# A minibinder against archaeal nicotinamide-nucleotide adenylyltransferase

The starting design was a 65-residue minibinder that sat with its second and third helices against an archaeal nicotinamide-nucleotide adenylyltransferase. Every structure and every effect on binding described here was computed, not measured.

Target sequence: MRGLYIGRFQPYHLGHQAVLKKIAQEVEEIVIVIGSAQESHTPENPFTGGERMEMIYAALSEIDLRECSIVTPLQDIQRNSVWVSHLRSMVPRFDVVYSNNPLVVQLMSDAGIEIRRSPMYQREQYSGTTIRKLMSENREWAGLVPASVAAFIREIGGLERLIAISKSDRD

Starting binder: MEEERKEEAERRLRELVRSLAADPRYAGNPSRILWRVGDDDDDGEFDAEAVFRVYREILGDDYLR

Structure prediction before any mutation:
């Protein structure tokens, strides 16, 4: 059985990691889909699709899920009515979808695709919105992501990037 | 108590949807608001039925366009 898990991973954080570990207990392989892969260099989407792939691969290696996982970027489209066809055309075959996103749940249900709720893990503490806010305010954030992800973000100058784009995107 | 929390959450959802509808980033494609409110970075802050009800109420019916 192959599960599909979709998120933006802006950035990949320990909440995502906990969810992936739980999914791995239910399925043999995981397709990890990077949503909005075309977005980057904005306050809500600071990292490129490629950078997010690097974060995910690094994190998967830390938890020994690299060899049973496939990471696939997915660009947005504007028409929800064709989104399931878009997903199926762009990502490897999958049997079940894990998501709490109400639109994803509805679209899978309409298409007759098995949908399961993503396990939730300390959502108040682990969210991309909170982590990006901490980064933009130059506050402590590194403990909310895997160590390899924190190292990568620092290597690419990601903190400086987010601070700079948060200033210019005030309008 | 449970109904009061749901009413407050739905009020916040209405405020968010109206704010996003006025945002130039979403004005050209209002259905992207559904992706934004549902994709609060995996958290699922709002009830799914409420999201669709509020969206339809404020922006109209065609979220599958």
């Amino acid at each position: 059985m192959r599960g599909l898990y979709i998120g933006r991973f802006q950035p990949y954080h320990l909440g995502h990691q906990a969810v992936l570990k739980k999914i791995a207990q239910e399925v043999e392989e995981i397709v990890i889909v990077i949503g909005s892969a075309q977005e980057s260099h904005t306050p809500e989407n600071p990292f490129t699709g490629g950078e997010r792939m690097e974060m995910i691969y690094a994190a998967l290696s830390e938890i020994d899920l690299r060899e049973c996982s496939i990471v696939t970027p997915l660009q947005d489209i504007q028409r929800n009515s064709v989104w399931v066809s878009h997903l199926r055309s762009m990502v490897p075959r999958f049997d079940v979808v894990y998501s709490n996103n109400p639109l994803v749940v509805q679209l899978m249900s309409d298409a007759g695709i098995e949908i399961r709720r993503s396990p939730m893990y300390q959502r108040e503490q682990y969210s991309g919105t909170t982590i990006r806010k901490l980064m933009s305010e130059n506050r402590e954030w590194a403990g909310l992501v895997p160590a390899s992800v924190a190292a990568f973000i620092r290597e690419i100058g990601g903190l400086e990037r987010l601070i700079a784009i948060s200033k210019s995107d005030r309008d | 108590m449970e109904e009061e929390r749901k009413e407050e959450a739905e009020r916040r959802l209405r405020e968010l949807v109206r704010s996003l509808a006025a945002d130039p980033r979403y004005a050209g494609n209002p259905s992207r608001i559904l992706w934004r409110v549902g994709d609060d970075d995996d958290d699922g802050e709002f009830d799914a039925e409420a999201v669709f009800r509020v969206y339809r109420e404020i922006l109209g019916d065609d979220y599958l366009r």

Binder residues L34 and W35 on helix 2, A48, V51 and F52 on helix 3, and Y63 in the tail covered a largely nonpolar patch formed by the target's W83, P102, L103, V104 and Q106. From the acidic loop between those helices, D39 and D41 formed salt bridges with target R8 and R132, respectively. The tail's backbone hydrogen-bonded to target N80 and S81.

## The nonpolar patch and the tail

Variant 1 combined L20G and L64D. L20, in helix 1, had no steady target contact, while L64 packed against target S81 and bonded to it through the backbone. Computed binding went down sharply, and no reliable pose emerged. Glycine may have destabilized the helix, or aspartate may have suited the tail poorly.

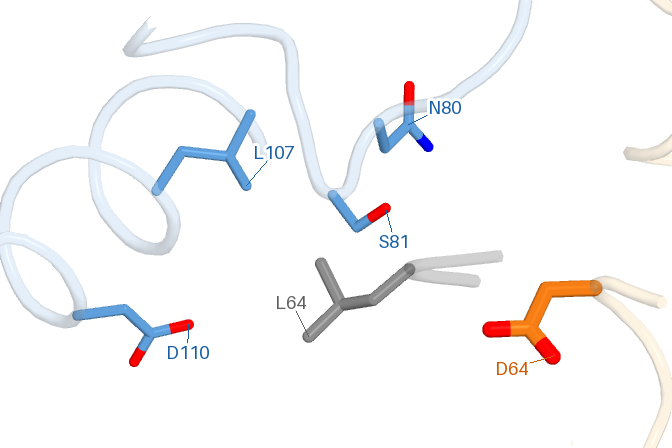
L64D on the earlier design's pose, with the old side chain in gray, the new one in orange and target N80, S81, L107 and D110 in blue. Throughout, dashed lines are the polar contacts of just the one model drawn; the description keeps to bonds found in a majority of the models.

In variant 2, L34M and Y63N replaced residues resting on target L103; Y63 also met target Q106 and made a backbone hydrogen bond to N80. The predicted effect was negative, and the binder could not be placed with confidence. A flexible methionine and a small polar asparagine probably covered the patch less well.

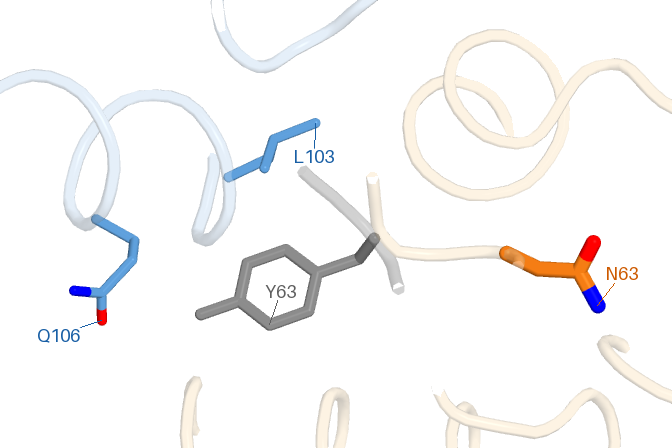
Y63N laid onto the earlier pose, beside target L103 and Q106.

Variant 3 carried W35S and E45W. W35 lay against target W83, L103 and V104 and hydrogen-bonded to N80, whereas E45 only grazed target R123. The calculation strongly disfavored the pair and gave no dependable pose. Losing the large indole ring seemed the likelier cause, although E45W was not tested alone.

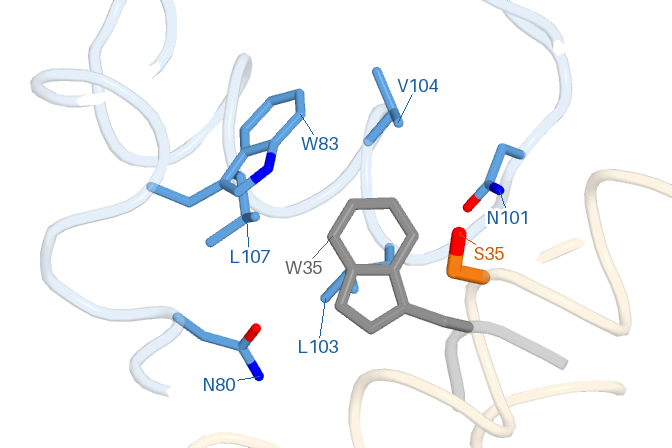
W35S among target N80, W83, L103 and V104.

Variant 4 changed the same tryptophan through W35I, while L64S replaced the leucine on target S81. Computed binding fell steeply, leaving the pose unresolved. Isoleucine is nonpolar but lacks tryptophan's broad face and hydrogen-bond donor, so hydrophobicity alone may have been insufficient. The tail mutation could also have contributed.

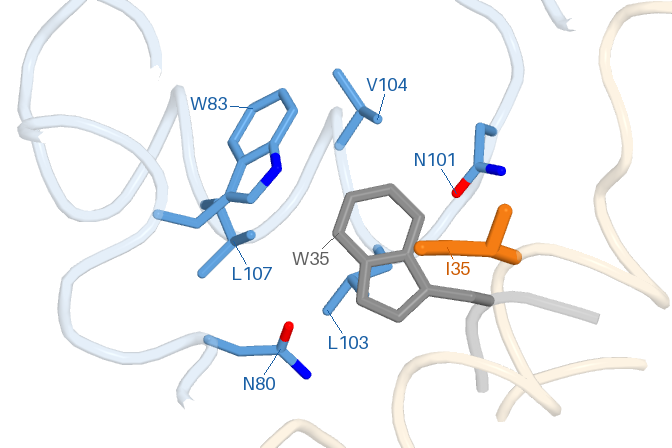
W35I with target N80, W83, L103 and V104.

## The end of helix 2 and the acidic loop

Variant 5 paired D41H with V51F. D41 had a salt bridge to target R132 and a hydrogen bond to the backbone of G128, and V51 touched target P102. The predicted effect was about neutral, so the starting design remained the baseline. In a shifted pose, H41 merely brushed target N100 and N101, while F51 stayed on P102. Binder R32 gained a salt bridge to target E39, but binder R36 approached the like charges of target R8 and R132. Gains and losses may have cancelled.

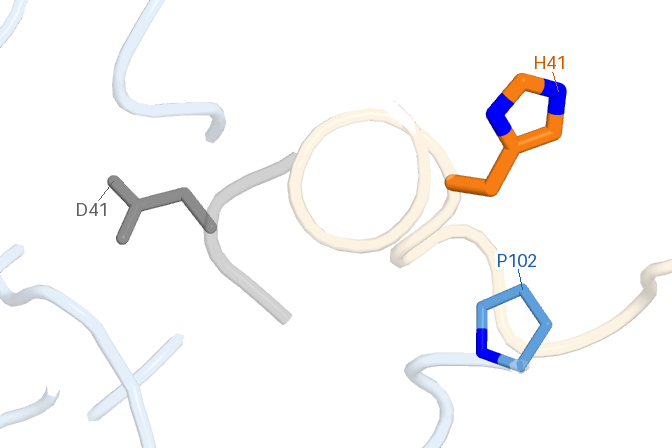
D41H with target P102 drawn, the old binder laid onto the new pose.

Variant 6, R36G, removed the helix 2 arginine that paired with target E44. Its predicted effect was strongly negative, with no trustworthy placement. Either the lost charge pair or glycine's loosening of the helix beside binder W35 could have accounted for this.

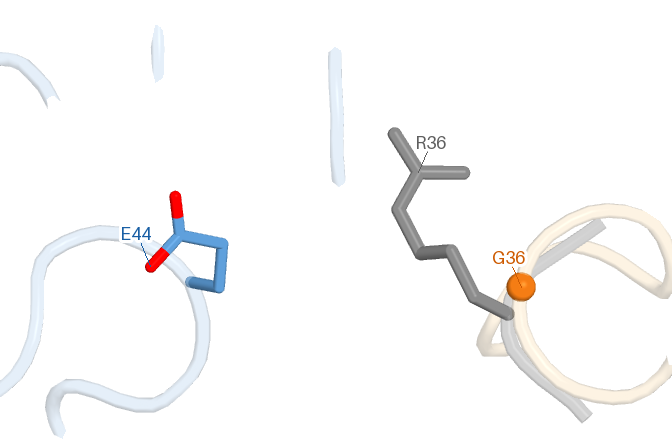
R36G opposite target E44.

Variant 7 introduced G38A and D40P. The backbone of G38 hydrogen-bonded to target N101, and D40 had no lasting partner. Computed binding went up, and this became the baseline. A38 settled on target P102, P40 lightly touched target R8, and binder Y63 gained packing against target L107 and D110, although binder D39 lost its salt bridge. Alanine favors helices and proline restricts loops, so either might have steadied this junction.

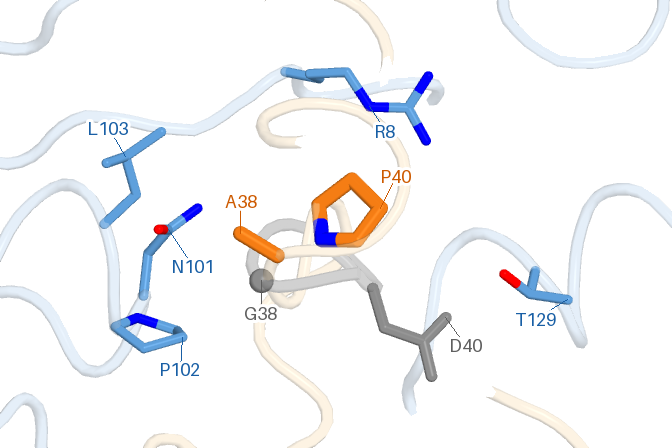
G38A and D40P near target R8, N101 and P102.

## The loops and the tail

In variant 8, N29Y replaced a hydrogen-bond partner of target Q78, and Y63S removed the ring spanning target L103, Q106, L107 and D110. The pair was heavily disfavored by the calculation, and no clear pose was found. As with Y63N, a small polar residue probably could not stand in for the ring, though both variants carried a second mutation.

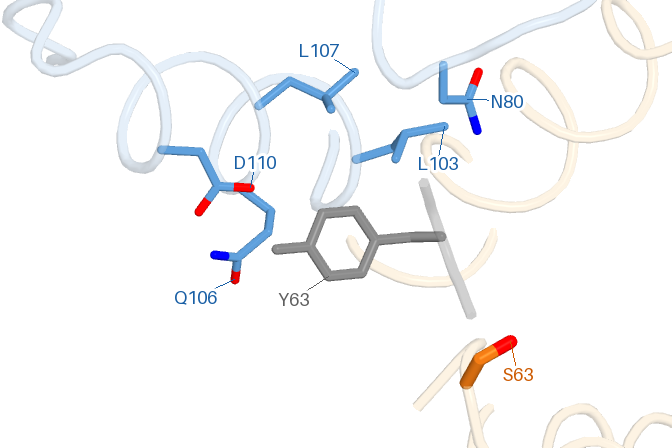
Y63S on the earlier pose, with target N80, L103, Q106, L107 and D110.

Variant 9 made D42P and R65Q at lightly engaged positions: D42 skimmed target Y5, N100, N101 and S118, and R65 lay near target Q78, R79 and N80. Computed binding went down. The pose shifted, bringing P42 against target H13, G15 and V19 while binder Y63 lost its packing on target L103, Q106 and L107. The new loop contacts apparently did not repay that loss.

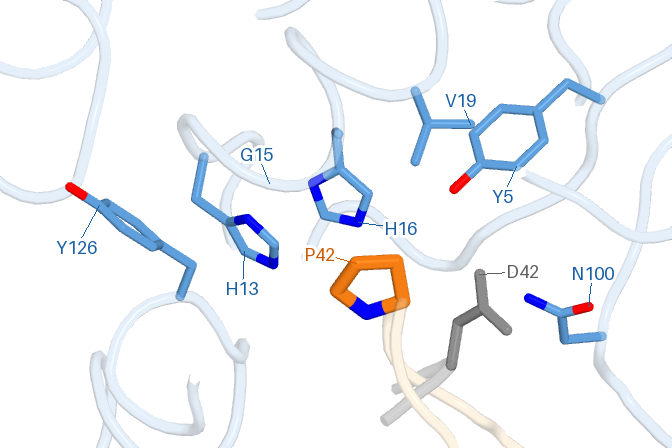
D42P with target H13, G15, H16 and V19.

Variant 10 combined D41P and D43Y. In this baseline, D41 formed salt bridges with target R8 and R132 and hydrogen-bonded to T129, while D43 scarcely reached target R123 and S127. The predicted effect was large and negative, and the pose was uncertain. Removing acids beside a basic surface was a plausible cause, as was a proline-imposed change in loop shape.

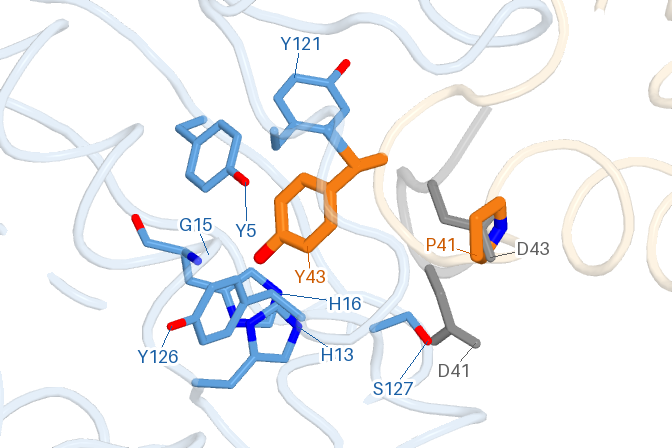
D41P and D43Y with target H13, H16, Y126 and S127.

For variant 11, D42L replaced the loosely held aspartate, and L64P the leucine that packed on target S81 and shared a backbone hydrogen bond with it. Computed binding dropped far below the baseline, without a credible pose. Proline has no backbone NH and may have disrupted the tail's pairing, while leucine took charge from the loop.

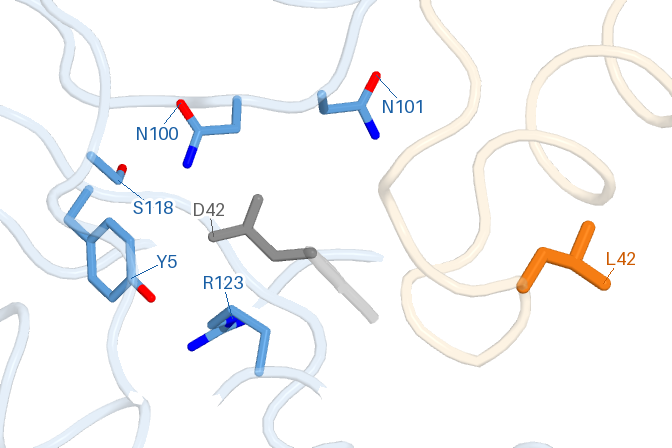
D42L laid onto the earlier pose, near target Y5, N100, N101 and S118.

## The helical face and its edges

Variant 12 was F52L alone, at the helix 3 residue covering target P102, L103 and Q106. The calculation disfavored it. L52 reached only P102, the pose moved, and binder Y63 lost contacts with target Q106, L107 and D110. The larger ring probably both covered the patch and helped seat the tail.

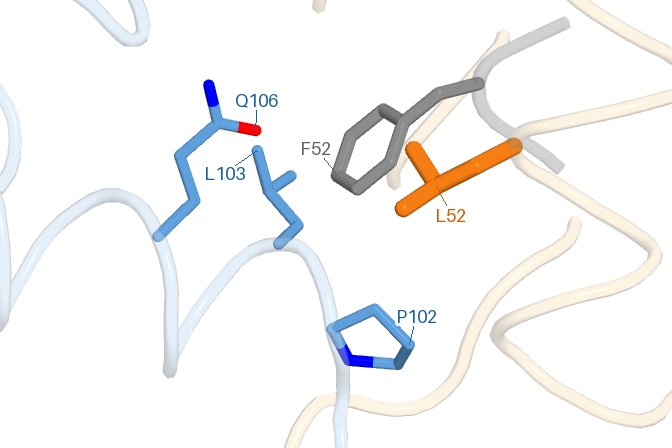
F52L against target P102, L103 and Q106.

Variant 13, S31A, removed the hydroxyl from a helix 2 serine that hydrogen-bonded to target N80. The predicted effect was negative. A31 made only glancing contact with target Q78 and N80, and binder Y63 lost packing on target L103, Q106 and L107. A polar link here seemed to help hold the neighboring interface in register.

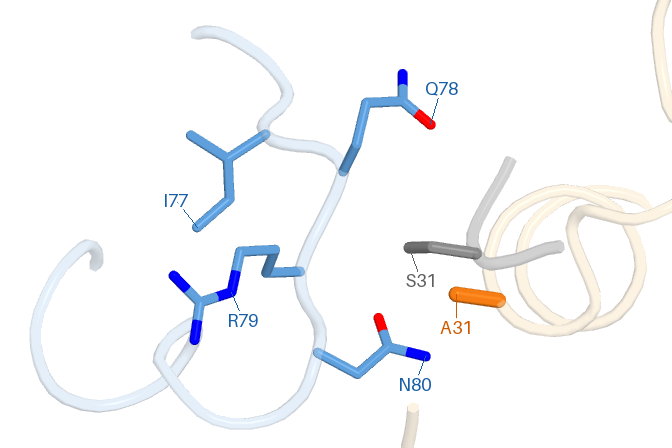
S31A beside target I77, Q78, R79 and N80.

Variant 14 changed only the aspartate lying loosely near target N100 and N101, through D42Q. Computed binding went down a long way, and no convincing pose remained. The faint contacts of D42 did not explain so large an effect; its charge or its influence on loop shape may have mattered.

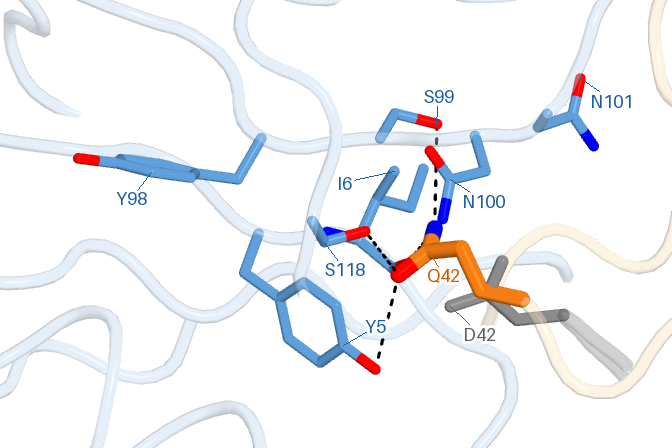
D42Q among target Y5, N100, N101 and S118.

Variant 15, A38L, enlarged the side chain resting on target P102. It was disfavored by the calculation. L38 touched target L103 as well as P102, but binder Y63 lost its hold on target Q106, L107 and D110. The added bulk likely disturbed the fit across the rest of the patch.

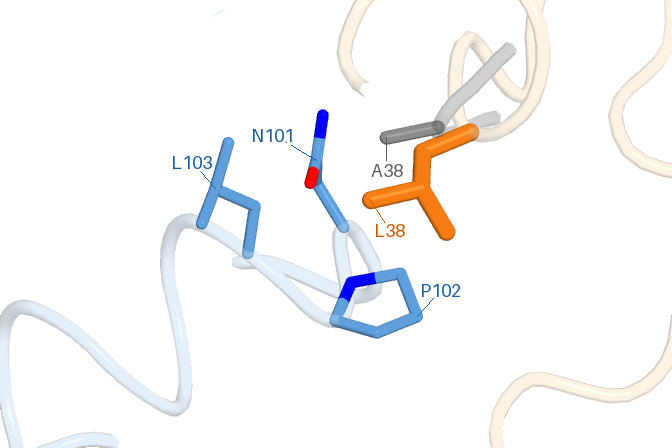
A38L next to target N101, P102 and L103.

Variant 16 applied S31N to the serine bonded to target N80. The predicted effect was strongly positive, and S31N joined G38A and D40P in the baseline. N31 kept the bond to N80 and also reached the backbone of target I77 and Q78. An amide extends farther than a hydroxyl and has separate donor and acceptor groups, which probably suited this exposed loop as alanine could not. Binder R25 also gained a salt bridge to target E44, although binder R36 moved near target R8 and R132 and binder L64 lost its backbone bond to target S81.

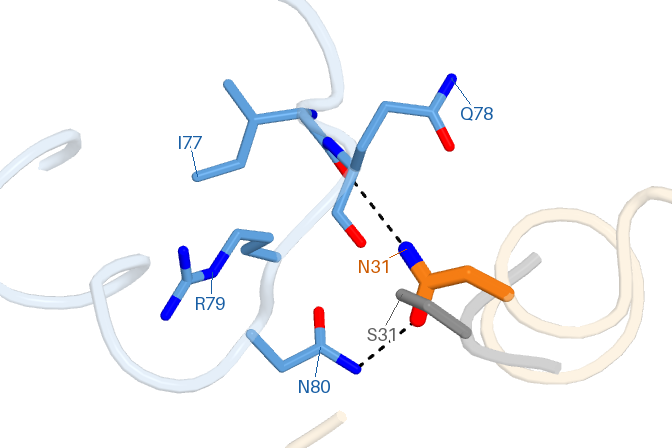
S31N alongside target I77, Q78, R79 and N80.

## The acidic loop, helix 3 and the tail

Variant 17 combined D42G and L64R. D42 now lay against target G7 and H16, hydrogen-bonding to H16, N100 and the backbone of R8 and F9, while L64 rested on target S81. Computed binding went down. G42 only brushed target T129, although R64 restored the backbone bond to S81. Losing the aspartate's polar network probably outweighed any gain in the tail.

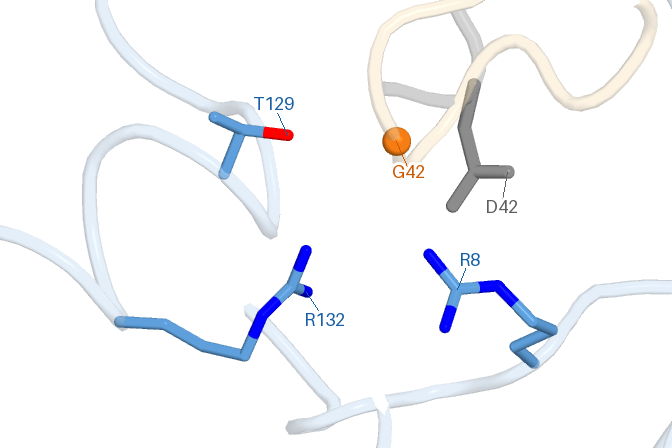
D42G with target R8, T129 and R132, the old binder laid onto the new pose.

Variant 18 paired L64R, again at the contact with target S81, with G44E, at a glycine just within reach of target N100. The calculation favored it, and both mutations entered the baseline. R64 bonded backbone to backbone with S81, while the binder's new E44 only grazed target R123. Binder A38 regained target P102, binder D39 regained its salt bridge to target R8, and binder R36 moved clear of that arginine. The contrast with variant 17 pointed to D42G as the liability there, but did not show which mutation helped here.

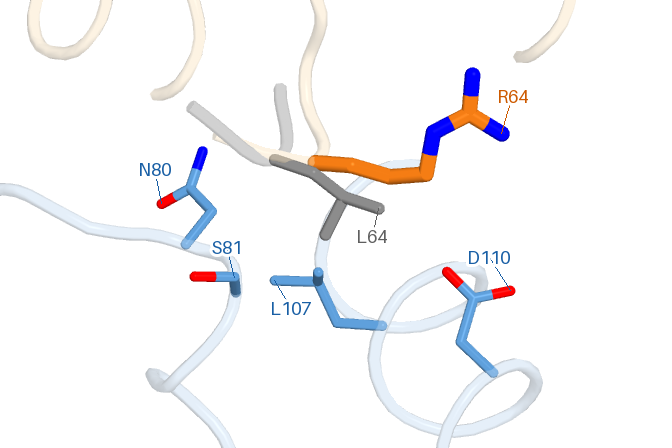
L64R near target N80, S81, L107 and D110.

Variant 19 carried E45K and F52D. E45 formed a salt bridge with target R117, and F52 lay on target L103 and Q106. The predicted effect was severely negative, with no well-defined pose. Lysine would have faced a like charge and aspartate would have put a charge on the nonpolar patch, so either could have been responsible.

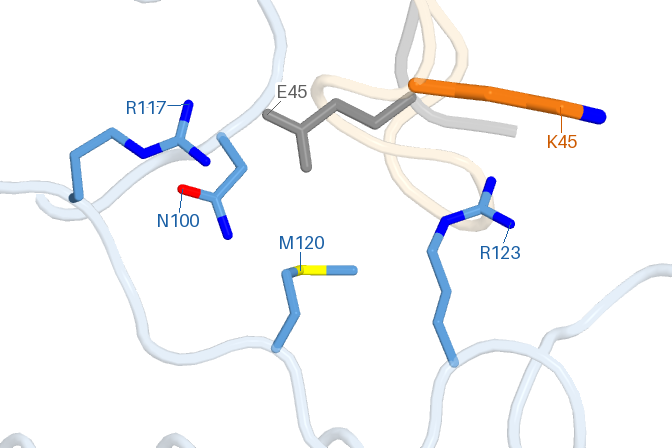
E45K on the earlier pose, with target N100, R117, M120 and R123.

## The whole interface

The best design was variant 18, carrying S31N, G38A, D40P, G44E and L64R. Its computed binding was far above that of the starting design, and its interface was predicted with confidence.

Final binder: MEEERKEEAERRLRELVRSLAADPRYAGNPNRILWRVADPDDDEEFDAEAVFRVYREILGDDYRR

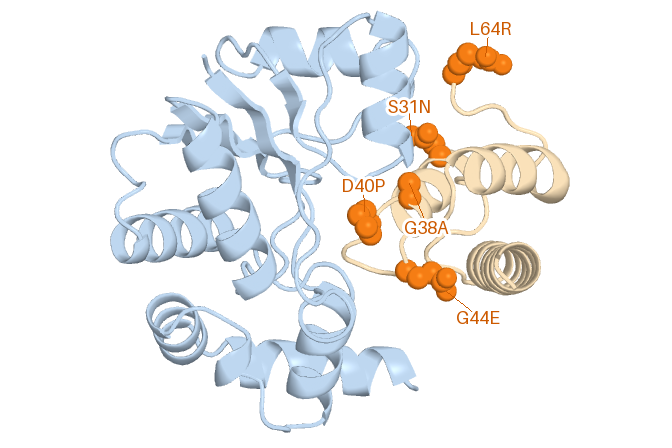
The final complex, with the target in pale blue, the binder in pale orange and side chains changed from the start as orange spheres.

The predictions favored large aromatic side chains over the target's nonpolar patch around L103: binder W35, F52 and Y63, supported by L34 and by a small alanine at position 38. Among the aromatics only F52 was tested alone, but every variant that removed one was disfavored, as were several in which Y63 lost its packing. Facing the target loop from I77 to S81, the calculation preferred asparagine at binder position 31 over serine, and serine over alanine. The best design also paired its tail backbone with target N80 and S81.

Toward the target's R8, R132 and R117, the predictions favored an acidic binder loop, with D39, D42 and E45 making the final salt bridges and D41 adding hydrogen bonds. Binder R25 supplied the opposite charge for target E44 and D169. Single mutations argued against leucine at binder position 38 or 52, glycine at 36 and glutamine at 42. Paired mutations argued, less directly, against proline at 41 or 64, a positive charge at 45 and small polar or charged residues on the nonpolar patch.